# A nanobody against 3-methyl-2-oxobutanoate hydroxymethyltransferase

Let's begin with a glutamate. It sits on a helix of our target, bacterial 3-methyl-2-oxobutanoate hydroxymethyltransferase, where it places a negative charge beside a strip of small, nonpolar alanines.

Here is the target: MKIRTSTLTELKNKGVRFAALTSYDMHTASIFDAAGIEVLLVGDSASDNVLANQGTAPITLEEMIPFGKAVASSATNSLVVIDLPFGSYEVSAEQALITSIRAMKETGAAAVKLEGAKLEQISRIVDNGIPVMGHVGFTPQTLHGLAGYKVQGRDQENADRLMAECLAIQKAGAFAIVLEMIPAALAKEISVALEIPTIGIGAGSECDGQILVWQDFAGLGERSPKFAKKYLNLRESLQAAATQYRSEVQNGSFPAADQQF

Here is the starting nanobody: EVQLVESGGGLVQPGGSLTLSCAASGFIFSMSFMAWYRQAPGKKRELVAGILGEGSAHYADSVKGRFTISRDNAKNSVYLQMNSLRAEDTAVYYCAALVSRRFSSRTTLYWGQGTLVTVSS

In silico complex, binder last:
Amino acid sequence: MKIRTSTLTELKNKGVRFAALTSYDMHTASIFDAAGIEVLLVGDSASDNVLANQGTAPITLEEMIPFGKAVASSATNSLVVIDLPFGSYEVSAEQALITSIRAMKETGAAAVKLEGAKLEQISRIVDNGIPVMGHVGFTPQTLHGLAGYKVQGRDQENADRLMAECLAIQKAGAFAIVLEMIPAALAKEISVALEIPTIGIGAGSECDGQILVWQDFAGLGERSPKFAKKYLNLRESLQAAATQYRSEVQNGSFPAADQQF
Amino acid sequence: EVQLVESGGGLVQPGGSLTLSCAASGFIFSMSFMAWYRQAPGKKRELVAGILGEGSAHYADSVKGRFTISRDNAKNSVYLQMNSLRAEDTAVYYCAALVSRRFSSRTTLYWGQGTLVTVSS
């Protein structure tokens, strides 16, 4: 079934939860699409999960575009959303629109994602026919701007602020909102208050959908967040396979007769 | 300095009406999401209605069809028209502004002092 931005709200209204995963290449895109994953995010998490940068802030739009193109070309049913990287939308609504048009045209993604209550940016992008996914709570792109670390949404003032942000982002025209690292009770309140779906990461089970970084999901890295369940031990499996292959090359058992001309 | 000053609260009978006003200064009003919250005795503060700069409005389910939020960007003012008032609408009502600093991803939610609405026969 082809997933459109409206499909996610339909699922919410039916009480059917949906799944999202990050994707940065043709293979994960086609595999996750075939598995029925509703949303594929070409996340700015490629910065530290693919390009070996320190955090998400360094990745550029130019670096995101090839990943977006690969994923959008390889998924037939999943909704493909591309992240707008730090520095590409924050200056003005005009900057945000120009960035979004470029991302959409050069990748073929169905929507864009940005972080924070950038209400004028969201409205400008949506008014020009480009769907926007919002993102609140812990927002990795803004770590450099924090004047101190506070637990997100635990006290009443922070909870009131996060609710106001979500309602404003919805009214600006976002079709969905990622809730990252906020208390489960608050995420439930937000999910009930919004008409559009919430997508949780470290935000408890009461969101309308859930997202994981695919490398965490697959156990590819050496470390992963405690809120990420590993569904596979890919790092260990790949290392074992590579060790066996190297051994077989060294002793001559690969290639075998039927793998030769 | 951000300032929000509410007015229009008072005592009203069930089924009656009130209009709350909030005068704002110290930020770019026309670009800010403005909201009314309320807090009844012994309860958590809750959002009642919110409005974007261009006028798109959101309402809590408990007040839909009875309350109308509006704004006048020329006067830097936001209003809450409350009709068909009920005893459960008794609360201190707060004007709030969601303000972003220019070129910052951080927001701050600023509050007025509150105005008391009592719905009682």

Numbering is sequential along each chain, with no antibody scheme. Every structure and effect we discuss comes from a computer prediction, and none is measured.

Our glutamate is target E165, touched by binder L98 and T107 in CDR3. Along the same helix, binder F33 and L52 meet target A168, while the nanobody's framework gathers around target D160. This starting design is our current lead.

## 1. L98Y

With L98Y in place, the binder is predicted to bind far worse. The CDR3 leucine rests against target E165, and the tyrosine design has no reliable pose. Perhaps the ring is too bulky so near the helix.

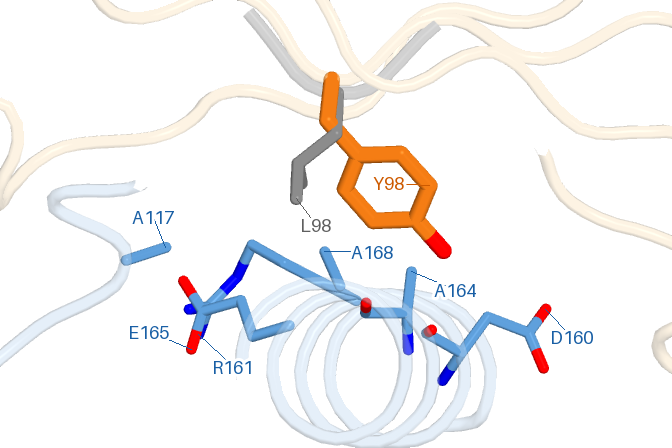
L98Y overlaid on the earlier pose near target A164 and E165, with the old side chain gray, the new orange and target residues blue. In every panel, a dashed line is a polar contact in that particular model; only those that persist from model to model count as bonds in the text.

## 2. T107V

Following T107V, we expect looser binding. Valine keeps threonine's shape but lacks the hydroxyl that hydrogen-bonds to target E165. That loss is the likely cost, although the new contacts are uncertain.

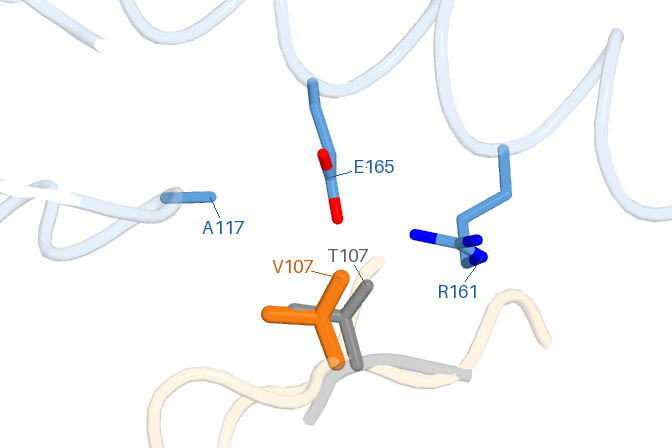
T107V beside target A117, R161 and E165.

## 3. L52I

Once L52I is in the sequence, predicted affinity is about unchanged. In CDR2, leucine touches target A168, K171 and A172, whereas isoleucine touches L119 and K171. This looks like an even trade of nonpolar contacts, and the current lead keeps leucine.

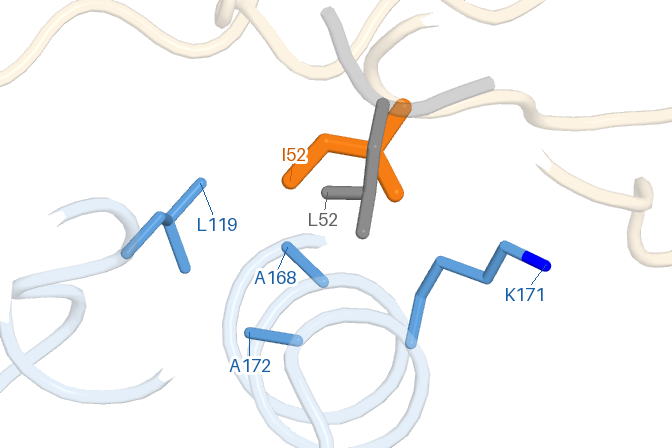
L52I among target L119, A168, K171 and A172.

## 4. L52Q

With L52Q, modelled binding is far worse, and no dependable pose emerges. Glutamine's amide needs hydrogen-bond partners, so it probably suits the methyl groups of target A168 and A172 poorly.

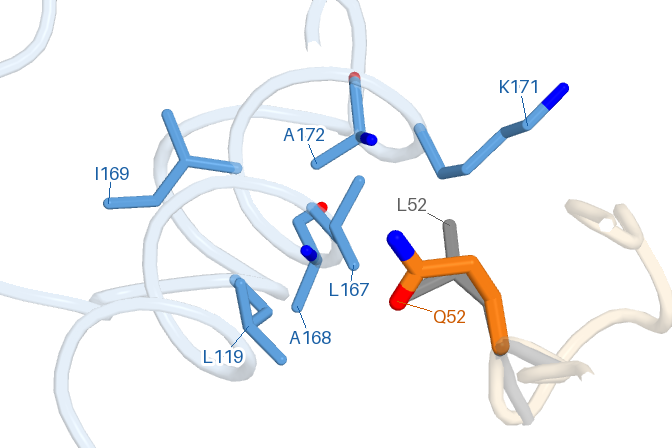
L52Q overlaid on the earlier pose near target A168, K171 and A172.

## 5. F33M

Following F33M, the binder is predicted to hold less tightly. The CDR1 phenylalanine covers target A168, and we cannot place the methionine with confidence. A flat ring may cover an alanine better than a flexible chain does.

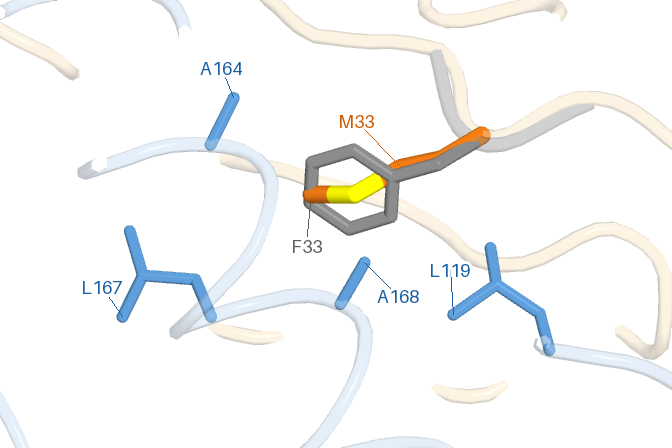
F33M overlaid on the earlier pose near target L167 and A168.

## 6. S104T+L109I

Once S104T+L109I is in, computed affinity is lower. In the current lead's CDR3, the S104 backbone hydrogen-bonds to target K118, and L109 lies against target D160, R161 and A164. Both substitutions add branching beside the backbone, which could strain the loop. The new pose is uncertain, and we cannot blame either alone.

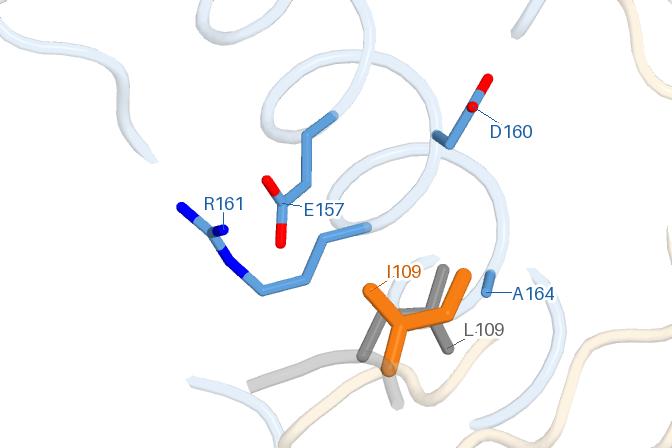
L109I beside target D160, R161 and A164.

## 7. F103M+T107P

With F103M+T107P in place, predicted binding is worse, and the pose is unresolved. CDR3 gives up both the ring that touches target V91 and the hydroxyl that bonds to target E165. Proline also restricts the backbone, but either substitution could be responsible.

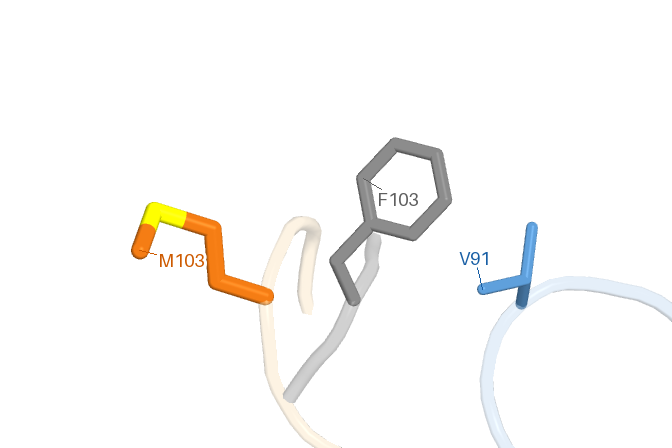
F103M overlaid on the earlier pose near target V91.

## 8. H58Y

Following H58Y, we expect tighter binding, and this design becomes the current lead. The CDR2 histidine touches target L167 and K171. Tyrosine keeps only L167, while framework L47 gains target A164. A less polar side chain may suit the target's leucine better.

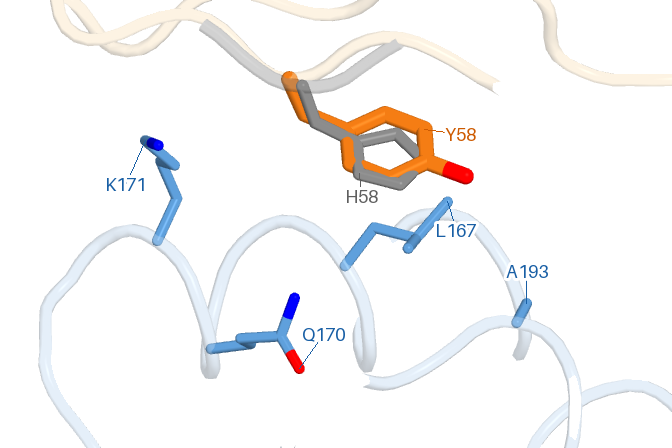
H58Y beside target L167, Q170 and K171.

## 9. L52I

Once L52I joins Y58, predicted affinity is lower. Leucine here touches target K171 and A172, and isoleucine touches L119, A168 and K171. Binder F33 gains target A164, but binder L47 loses it, and binder Y37 loses its packing and hydrogen bond with target D160. The binder seems to shift, which may be why a previously neutral substitution now carries a cost.

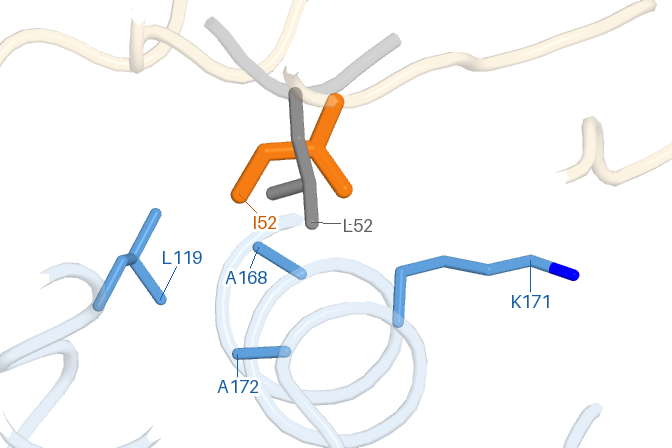
L52I among target L119, A168, K171 and A172.

## 10. Y58V

With Y58V, modelled binding is about the same. Valine touches target K171 in place of L167, which suggests that nonpolar contact can serve here without a ring. The current lead keeps tyrosine.

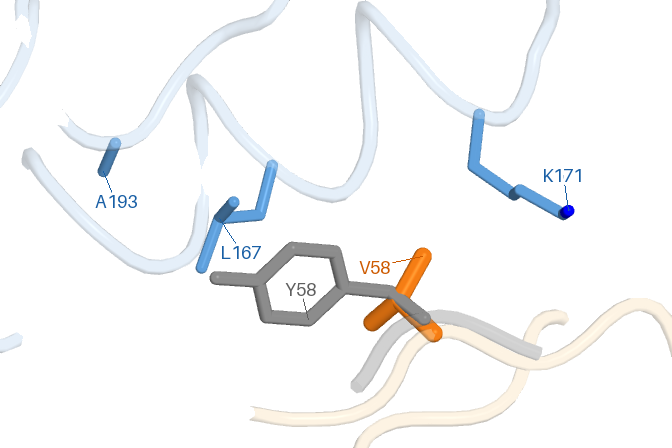
Y58V beside target L167 and K171.

## 11. L52E

Following L52E, the binder is predicted to hold far less tightly. You might imagine a salt bridge to target K171, which leucine touches along with A172, but no trustworthy pose supports one. As with glutamine, a polar group probably fits this patch badly.

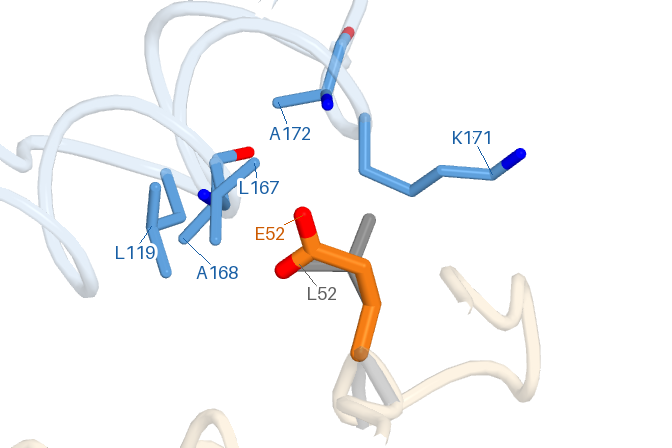
L52E overlaid on the earlier pose near target K171 and A172.

## 12. S104A

Once S104A is in the sequence, computed affinity is far lower, and the placement is unclear. Serine bonds to target K118 through its backbone, which alanine also has, so that contact does not explain the result. The hydroxyl may help shape CDR3.

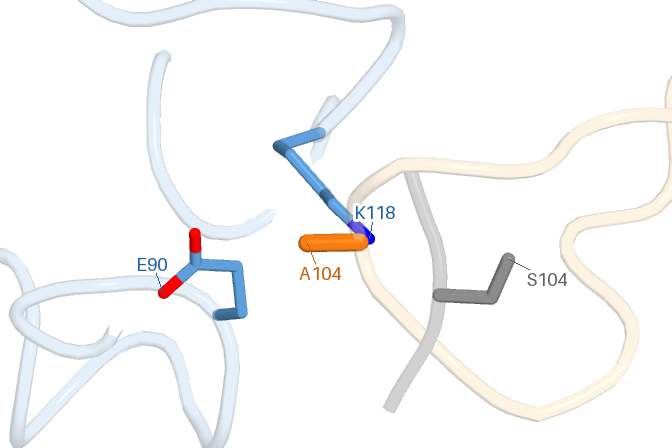
S104A overlaid on the earlier pose near target E90 and K118.

## 13. S104Y

With S104Y in place, predicted binding is far worse, again without a reliable pose. Tyrosine carries its hydroxyl at the end of a large ring. The loop beside target K118 may need that group on a small side chain.

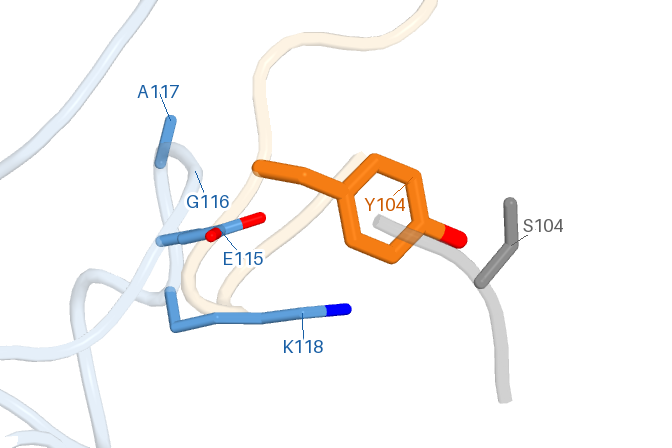
S104Y overlaid on the earlier pose near target E115 and K118.

## 14. L109F

Following L109F, we expect much weaker binding. The current lead's leucine lies against target D160 and R161. We cannot say where phenylalanine settles, but its rigid ring may crowd the helix.

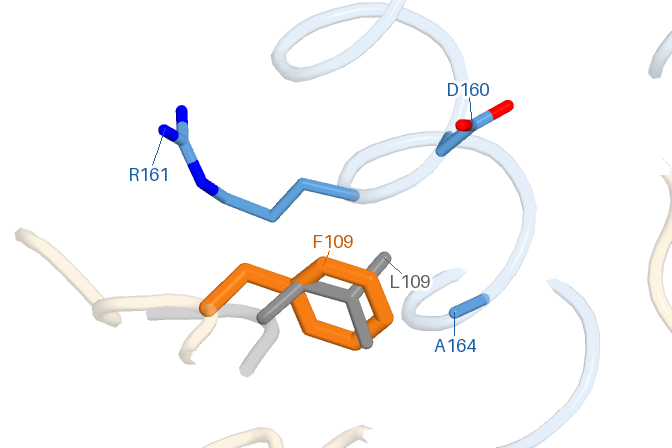
L109F beside target D160, R161 and A164.

## 15. S30R+M31I

Once S30R+M31I is in, predicted affinity is higher, and both CDR1 substitutions join the current lead. Isoleucine keeps methionine's contact with target E120. Serine has no steady contact, and arginine only grazes E120. Opposite charges or a stiffer side chain could help, though we cannot separate the two. The gain comes despite binder Y37 losing target D160 and binder L47 losing target A164.

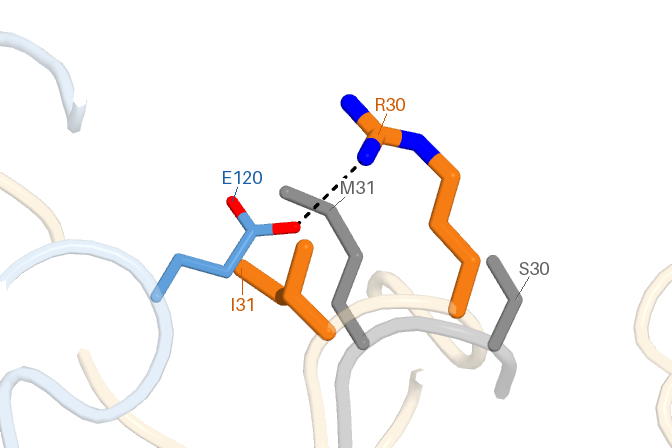
S30R+M31I beside target E120.

## 16. L98I+T107E

With L98I+T107E, modelled binding is far worse, and the pose is in doubt. Binder L98 touches target A164 and E165, and binder T107 hydrogen-bonds to that same E165. A new glutamate could repel it, or isoleucine could fit poorly. This design cannot tell us which.

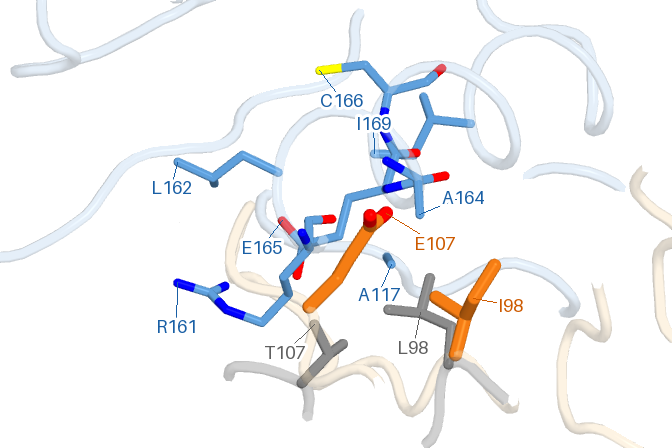
L98I+T107E overlaid on the earlier pose near target R161, A164 and E165.

## 17. T107S

Following T107S, the binder is predicted to hold far more tightly, and we carry the substitution forward. Serine keeps threonine's hydrogen bond and packing with target E165 and adds a bond from its own backbone. Elsewhere in CDR3, S100 gains a hydrogen bond to the backbone of target A117, F103 reaches target F86, and R106 meets target R161. Shedding a methyl group while keeping the hydroxyl may let the loop settle closer.

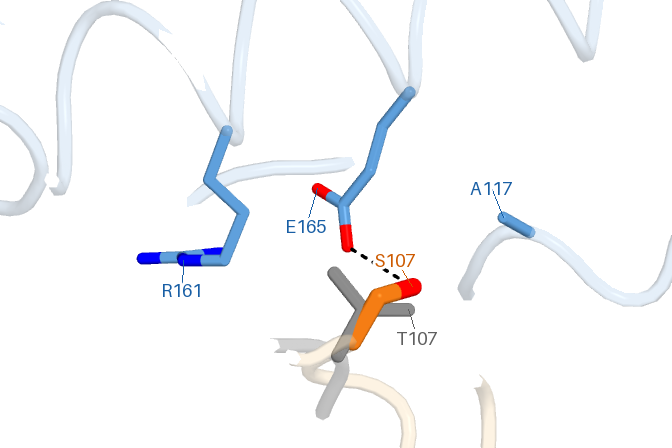
T107S beside target A117, R161 and E165.

## What this target wants

The best design overall carries S30R+M31I+H58Y+T107S. It is predicted to bind far better than the start, with a confidently modelled interface.

Here is its sequence: EVQLVESGGGLVQPGGSLTLSCAASGFIFRISFMAWYRQAPGKKRELVAGILGEGSAYYADSVKGRFTISRDNAKNSVYLQMNSLRAEDTAVYYCAALVSRRFSSRSTLYWGQGTLVTVSS

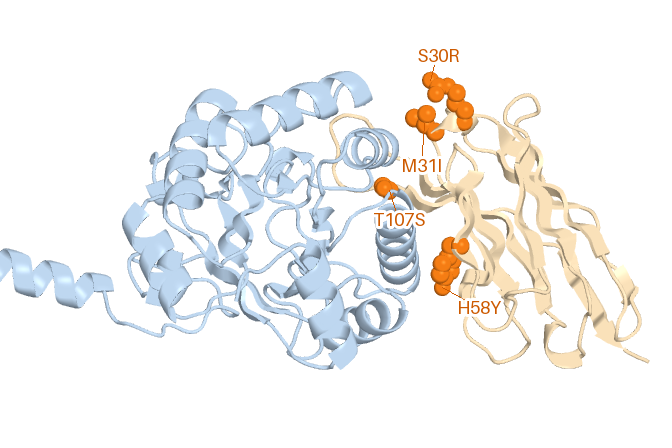
The final complex, target pale blue and binder pale orange, with the side chains of S30R+M31I+H58Y+T107S as orange spheres.

So we return to our glutamate. Against target E165, the predictions favor a small hydroxyl-bearing side chain at binder position 107, with leucine at 98. They also favor serine at binder 104, beside target K118, and leucine at 109, against target D160 and R161.

Farther along the helix, they favor largely nonpolar cover: binder F33 over target A168, binder L52 across target A168, K171 and A172, and tyrosine or valine at binder 58. The final model also pairs binder R30 with target E120, which binder I31 touches, and binder R45 with target D160, though neither salt bridge is tested alone.

What the predictions disfavor is polar or acidic groups at binder 52, aromatic bulk at 98, 104 or 109, and loss of the ring at 33 or the hydroxyl at 104 or 107.